Designing a minibinder against a DUF1145 protein

How does a small helical binder grip a largely greasy surface while satisfying the polar and charged groups scattered across it? That is the problem posed by this site on a DUF1145 domain-containing protein from a Myxococcales bacterium. All structures and binding effects here are computed, not measured.

Target sequence: MFILKGAPLQAARAAVLAGWGVGVAAWFVPGLASQRWIVPTLVGIHAIECFAFLPLLRKTGRDGNADLPMLLIFGAVHYLSLDRTPANSDAAEPS

Starting binder, 83 residues: QNSERRKEELELKVGFFFLAARAAATLIVASHITKSVEEGGETEEEREEIREILKILGFKLSVYATLFVSQVRRVREILEEEQ

Predicted structure:
């Protein structure tokens, strides 16, 4: 199972936050008003990733309340940072 | 006039930077996933998950590419109006 971790994970998180920062700034900085499309793009892509990944995460027994905000902020970066073993994948021991 | 165009150029550079950074990050992640698969040890279920992830990353790249072309068109329109 590929898991994003360490320095690559931190770099990916920082890049996402930088994108949000620039995107939000476009709504408050008049010189960036033509770049207001950035936030809707992030929202749209991360919403699609939530739709794709949240059901898969529910199979792992994770708390959906914690994952939903993180998926909305970080999208695939959050999903890839987690151990995604289904809750029943260790069920080679049915007893 | 010229100061307004300089502001528009700086503005568009922000958009290009955003798109380039997001595309580069997406490609780097896809490259790491592909390298992990080449090292082996993945089950068929894990390979299916990876295919789904790569499809979503490809979709993200297509969105970034579409927006990049749109930004190029905006730059072209600005330059054509300057003459």
């Amino acid at each position: 199972m590929f898991i994003l971790k360490g320095a690559p994970l931190q770099a990916a998180r920082a890049a996402v936050l930088a994108g949000w920062g620039v995107g939000v700034a476009a709504w408050f900085v008049p010189g960036l008003a033509s770049q207001r499309w950035i936030v809707p793009t992030l929202v749209g892509i991360h919403a699609i990733e939530c739709f794709a990944f949240l059901p898969l995460l529910r199979k792992t027994g994770r708390d959906g309340n914690a994952d939903l905000p993180m998926l909305l902020i970080f999208g695939a970066v959050h999903y890839l940072s987690l151990d995604r073993t289904p809750a029943n994948s260790d069920a080679a021991e049915p007893s | 006039q010229n100061s307004e165009r300089r502001k528009e150029e700086l503005e568009l550079k922000v958009g290009f930077f955003f798109l380039a950074a997001r595309a580069a990050a997406t490609l780097i992640v896809a490259s790491h996933i592909t390298k992990s698969v080449e090292e082996g040890g993945e089950t068929e279920e894990e390979r299916e998950e990876i295919r789904e992830i790569l499809k979503i990353l490809g979709f993200k790249l297509s969105v970034y590419a579409t927006l990049f072309v749109s930004q190029v068109r905006r730059v072209r329109e600005i330059l054509e109006e300057e003459q």

Each round changes the best design so far, beginning with this binder.

1. V14, in the binder's first helix, rests on target L32, and F59, in its second, on target I48. Is V14S/F59V worse at binding than the starting design? Yes, it is predicted to be worse. S14 only grazes the target and V59 makes no lasting contact, suggesting that the smaller side chains give up useful hydrophobic packing.

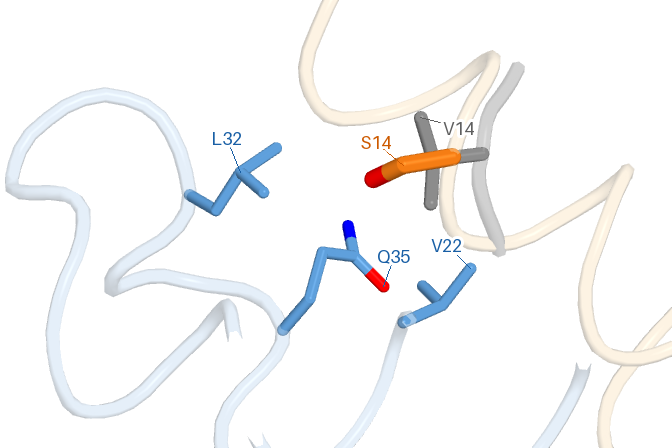
V14S near target V22, L32 and Q35, with the old side chain gray, the new one orange and target residues blue. Each close-up shows one of several predicted models, with close polar atoms joined by dashes; some don't hold up in repeat predictions, and the text doesn't count them.

2. Binder E11 hydrogen-bonds to the target's A33–Q35 loop, and F18 nestles among target G19, W37, I38 and L42. L19 touches target W37, and I53 target Y79 and L80. Does E11Q/F18Y/L19F/I53L improve binding, or is it a liability? It is a severe predicted liability. No reliable bound structure emerges, so contacts cannot explain why.

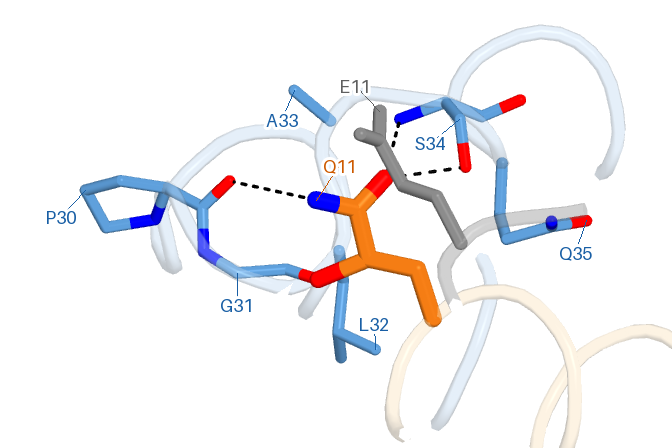
E11Q beside target residues P30 to Q35.

3. Binder E11 holds that loop, while Q71 leans on target W37. What happens to binding with E11W/Q71L? It is expected to deteriorate sharply. The binder cannot be placed with confidence. Tryptophan may fit poorly where glutamate makes hydrogen bonds, but Q71L could also matter.

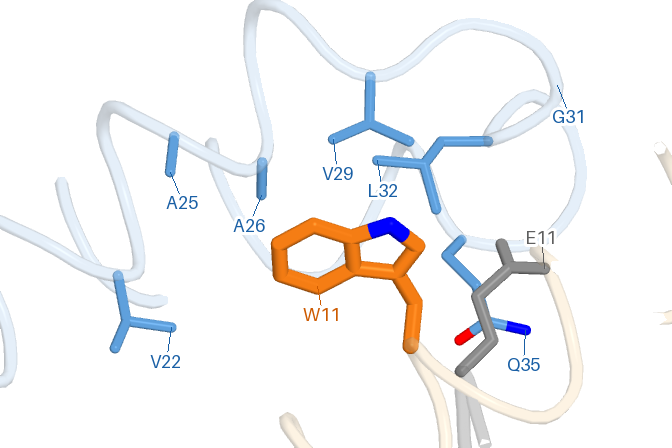
E11W near target V29, G31, L32 and Q35.

4. Besides E11 at the loop, binder L19 meets target W37, S36 brushes target F2, and Y64 lies against target I45. Is E11Q/L19E/S36Q/Y64H worse than the best design so far? Yes, modelled binding is worse. Q36 gains a hydrogen bond to the target's F2 backbone, but Q11 engages less of the loop, and E19 and H64 hardly reach their partners. Those losses may outweigh the gain.

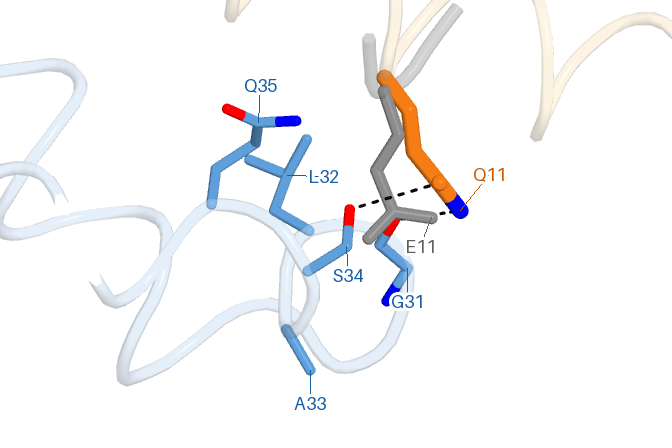
E11Q beside target G31, S34 and Q35.

5. Binder L19 and Q71 touch target W37, H32 touches target F2, and E52 has no regular partner. Does L19A/H32E/E52F/Q71E help binding or hurt it? It improves predicted binding, and all four changes carry forward. E32 and E71 keep the old contacts, A19 lets go, and F52 settles onto target A52, F53 and L56. Covering this hydrophobic patch with a ring is a plausible reason, though E52F is not tested alone.

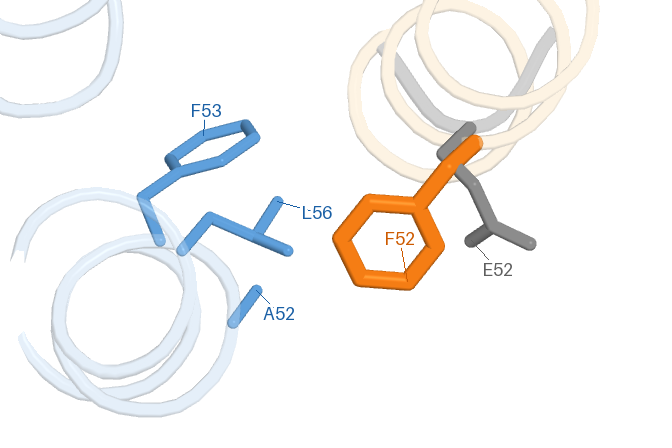
E52F with target A52, F53 and L56.

6. Binder F18 sits between target G19, W37, I38 and L42, and E71 touches W37. L12 and R22 skim target Q35 and V16, respectively. What happens when the binder carries L12D/F18Y/R22L/E71D? Computed binding deteriorates greatly. Y18 hydrogen-bonds to the target's I38 backbone but leaves W37 and L42, and D71 also loses W37. L22 reaches target G19 and L42, apparently too little compensation.

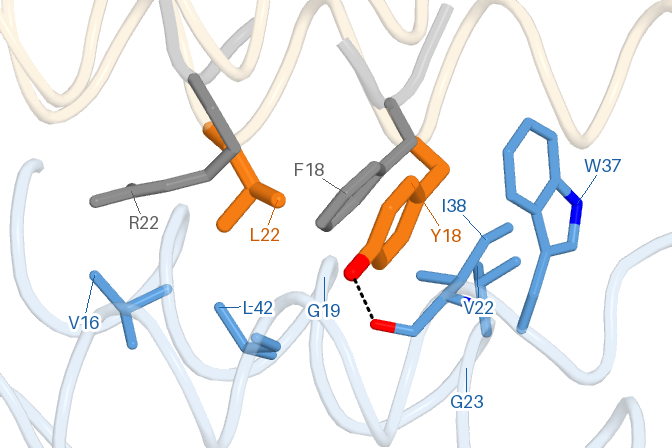
F18Y and R22L among target G19, W37, I38 and L42.

7. Binder E46 grazes target M1, and I53 presses against target F53, Y79 and L80. Is E46D/I53V worse than the best design so far? Yes, it is predicted to bind less well. D46 hydrogen-bonds to the target's M1 backbone, and V53 keeps the same partners. These contacts do not explain the decline, although elsewhere binder I33 loses target L80.

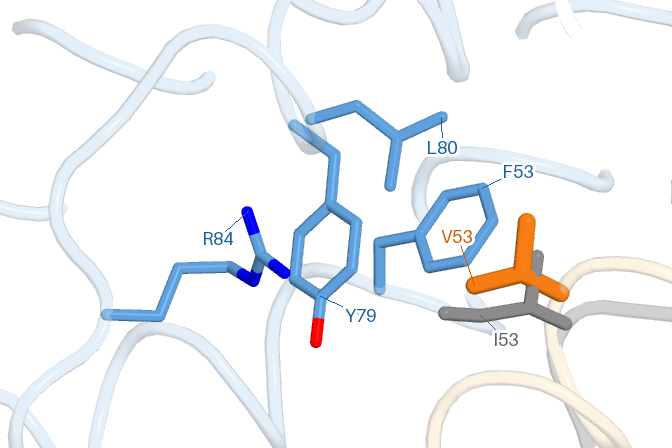
I53V with target F53, Y79, L80 and R84.

8. Binder E32 touches target F2, while K60 lies along target I45 and forms a salt bridge with target E49. Is E32Q/K60Y an improvement or a liability? It is a large liability for modelled binding. Q32 adds target L4 and P8, but Y60 replaces the salt bridge with a hydrogen bond. Losing the charge pair may be the cost.

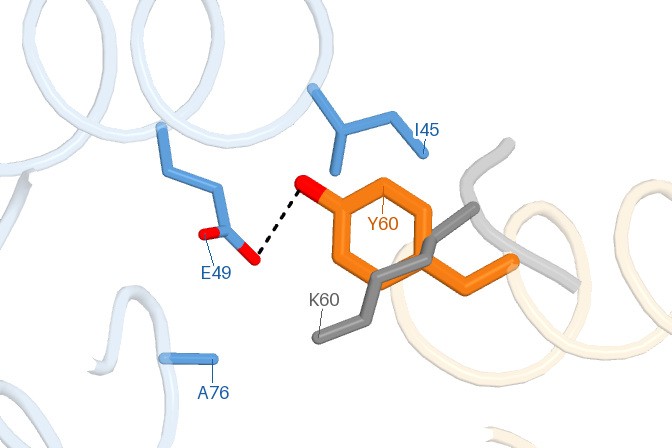
K60Y near target I45, E49 and A76.

9. Binder L10 has no stable contact, and I53 meets target F53, Y79 and L80. What happens to binding with L10F/I53V? It is expected to improve, and both changes are kept. F10 still lacks a steady partner and V53 touches the same residues, so the contacts offer no explanation. Since I53V also appears in the losing round 7, valine is not clearly an advantage itself.

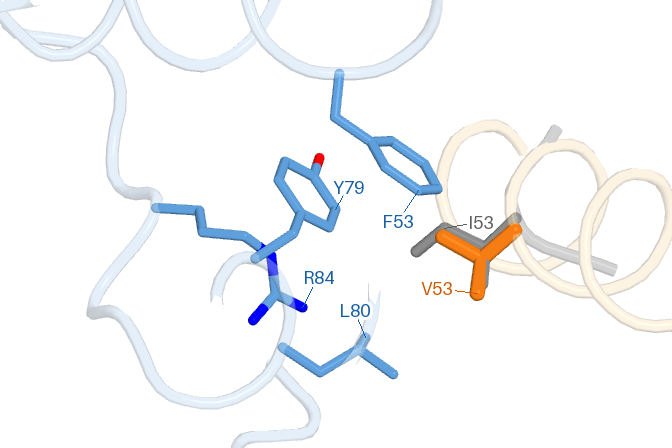
I53V beside target F53, Y79 and L80.

10. Binder Y64 now rests on target T41, and L67 on target W37. Is Y64V/L67I worse than the best design so far? Yes, predicted binding is far worse. I67 touches both target residues, but V64 scarcely reaches T41, and binder F52 loses target L56. Two beta-branched side chains, which suit helices less well, may disturb the second helix's fit.

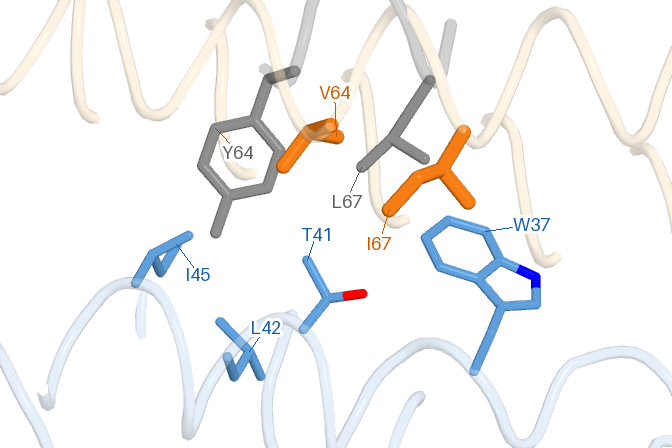
Y64V and L67I along target W37, T41 and I45.

11. Binder F18 occupies its hydrophobic niche, R22 brushes target A15 and V16, E32 meets target F2, and loop residue E42 has no steady partner. Does F18Y/R22L/E32S/E42T improve binding, or is it a liability? It is a major predicted liability. S32 retains target F2, T42 stays free, and target L42 touches L22 instead of Y18. As in round 6, a hydroxyl may suit this greasy niche poorly, but both rounds also include R22L.

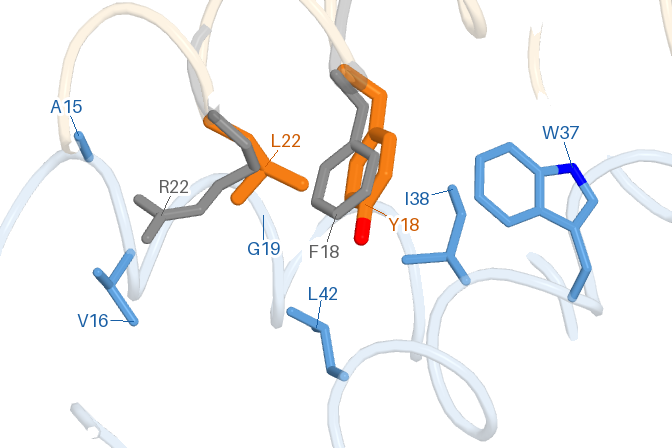
F18Y and R22L near target A15, G19, W37, I38 and L42.

12. With F18 and R22 placed as before, binder E46 hydrogen-bonds to the target's M1 backbone and R74 skims target S34 and Q35. What happens with F18M/R22Q/E46H/R74F? Computed binding falls steeply. Q22 bonds to the target's A15 backbone, H46 keeps M1, and F74 finds no partner. M18 shifts to target A18 and V22, and its departure from W37, I38 and L42 seems the likeliest cause.

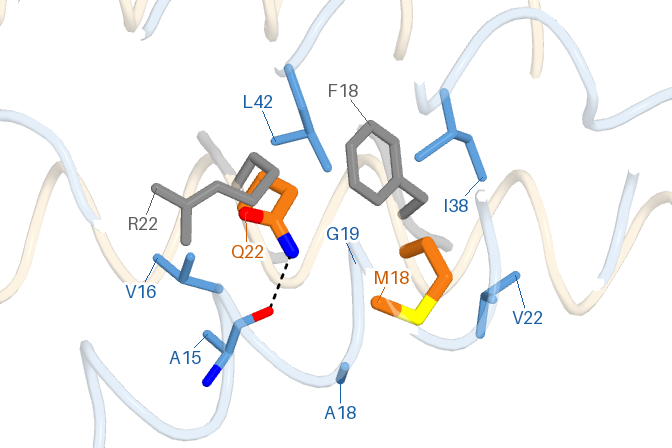
F18M and R22Q with target A15, A18, V22, I38 and L42.

13. Binder I33 and E46 touch target F2 and M1, respectively. Salt bridges join binder E49 to target R84 and binder K60 to target E49. Is I33L/E46A/E49R/K60R worse than the best design so far? Yes, it is predicted to be far worse. No trustworthy complex results. Placing arginine opposite target R84 could cause repulsion, but no change is isolated.

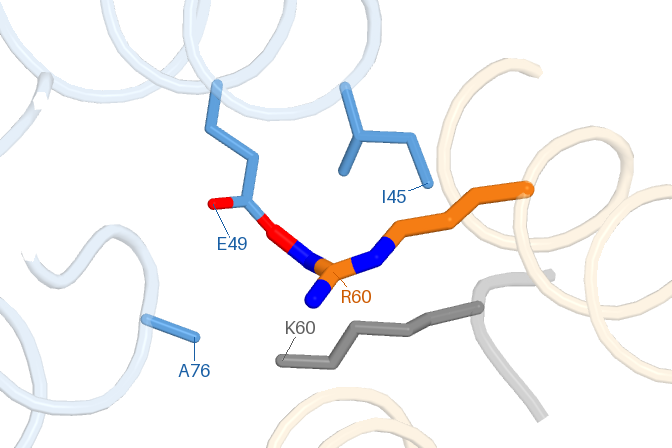
K60R near target I45, E49 and A76.

14. Binder F52 covers target A52, F53 and L56, F59 meets target I48, E32 meets target F2, and E45 has no lasting contact. Does E32R/E45V/F52K/F59T help or hurt? It badly hurts predicted binding. The binder's placement becomes uncertain, perhaps because two aromatic contacts give way to polar side chains.

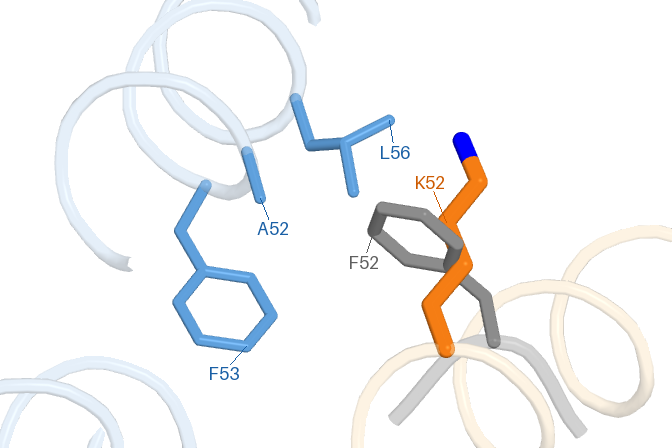
F52K beside target A52, F53 and L56.

15. Binder R22 only grazes target A15 and V16, and F59 rests on target I48. What happens when the binder carries R22Q/F59W? Modelled binding improves, and both changes are kept. Q22 hydrogen-bonds to the target's A15 backbone, while W59 spans target I45 and I48. The larger ring probably buries more hydrophobic surface, consistent with the losses when valine or threonine sits there, though Q22 may share the credit.

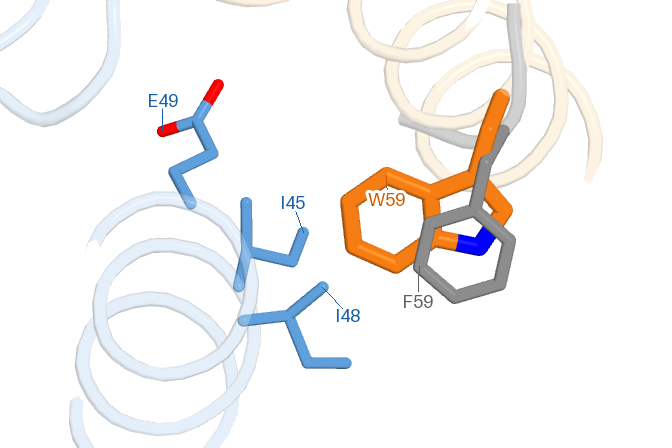
F59W with target I45, I48 and E49.

16. Binder K7 and A20, both in the first helix, make no steady contact with the target. Is K7E/A20I worse than the best design so far? Yes, it is expected to bind less well. Neither new residue engages the target. Binder L12 loses a backbone hydrogen bond to target Q35 while E11 gains bonds to target S34, leaving the cause unclear.

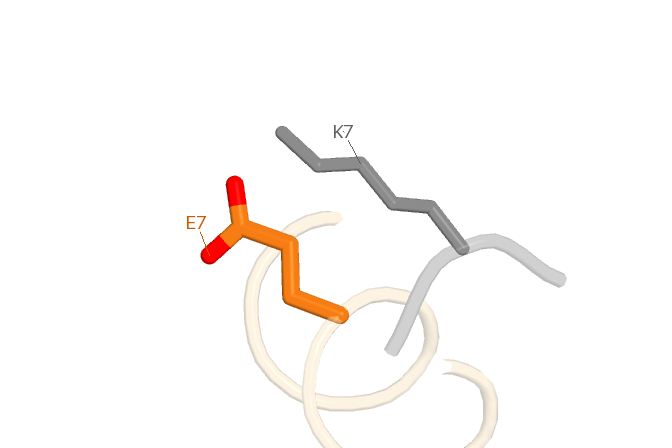
K7E, with the old binder laid onto the new pose and no target residue close enough to draw.

The best design overall comes from round 15. It carries L10F/L19A/R22Q/H32E/E52F/I53V/F59W/Q71E and is predicted to bind far better than the start.

Final sequence: QNSERRKEEFELKVGFFFAAAQAAATLIVASEITKSVEEGGETEEEREEIRFVLKILGWKLSVYATLFVSEVRRVREILEEEQ

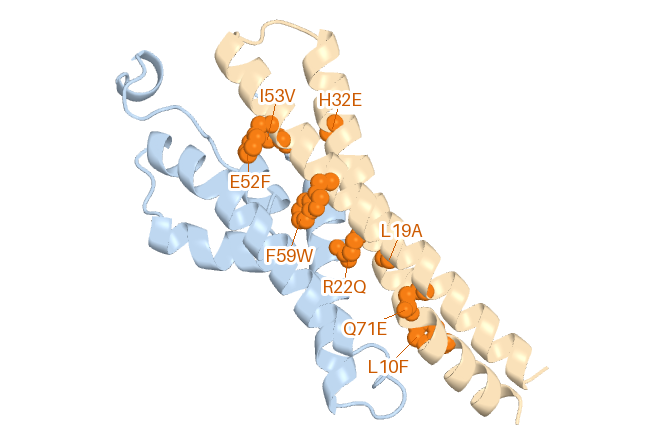
The final complex, with the target pale blue, the binder pale orange and side chains that differ from the start as orange spheres.

What does this target want from a binder? The predictions favor aromatic rings on its hydrophobic patches: F18 against target W37, I38 and L42, F52 against target A52, F53 and L56, and W59 and Y64 around target I45. Aliphatic V53, I56, V63 and L67 fill out the binder's second helix. The favored polar pairings are binder E11 with the target's Q35 loop, Q22 with the target's A15 backbone, binder E49 with target R84, and K60 with target E49.

Designs fare worse in the predictions when they replace E11 or F18, shrink the side chains at 14, 59 or 64, or give up a salt bridge. Because every round combines changes, these preferences remain inferences about individual positions.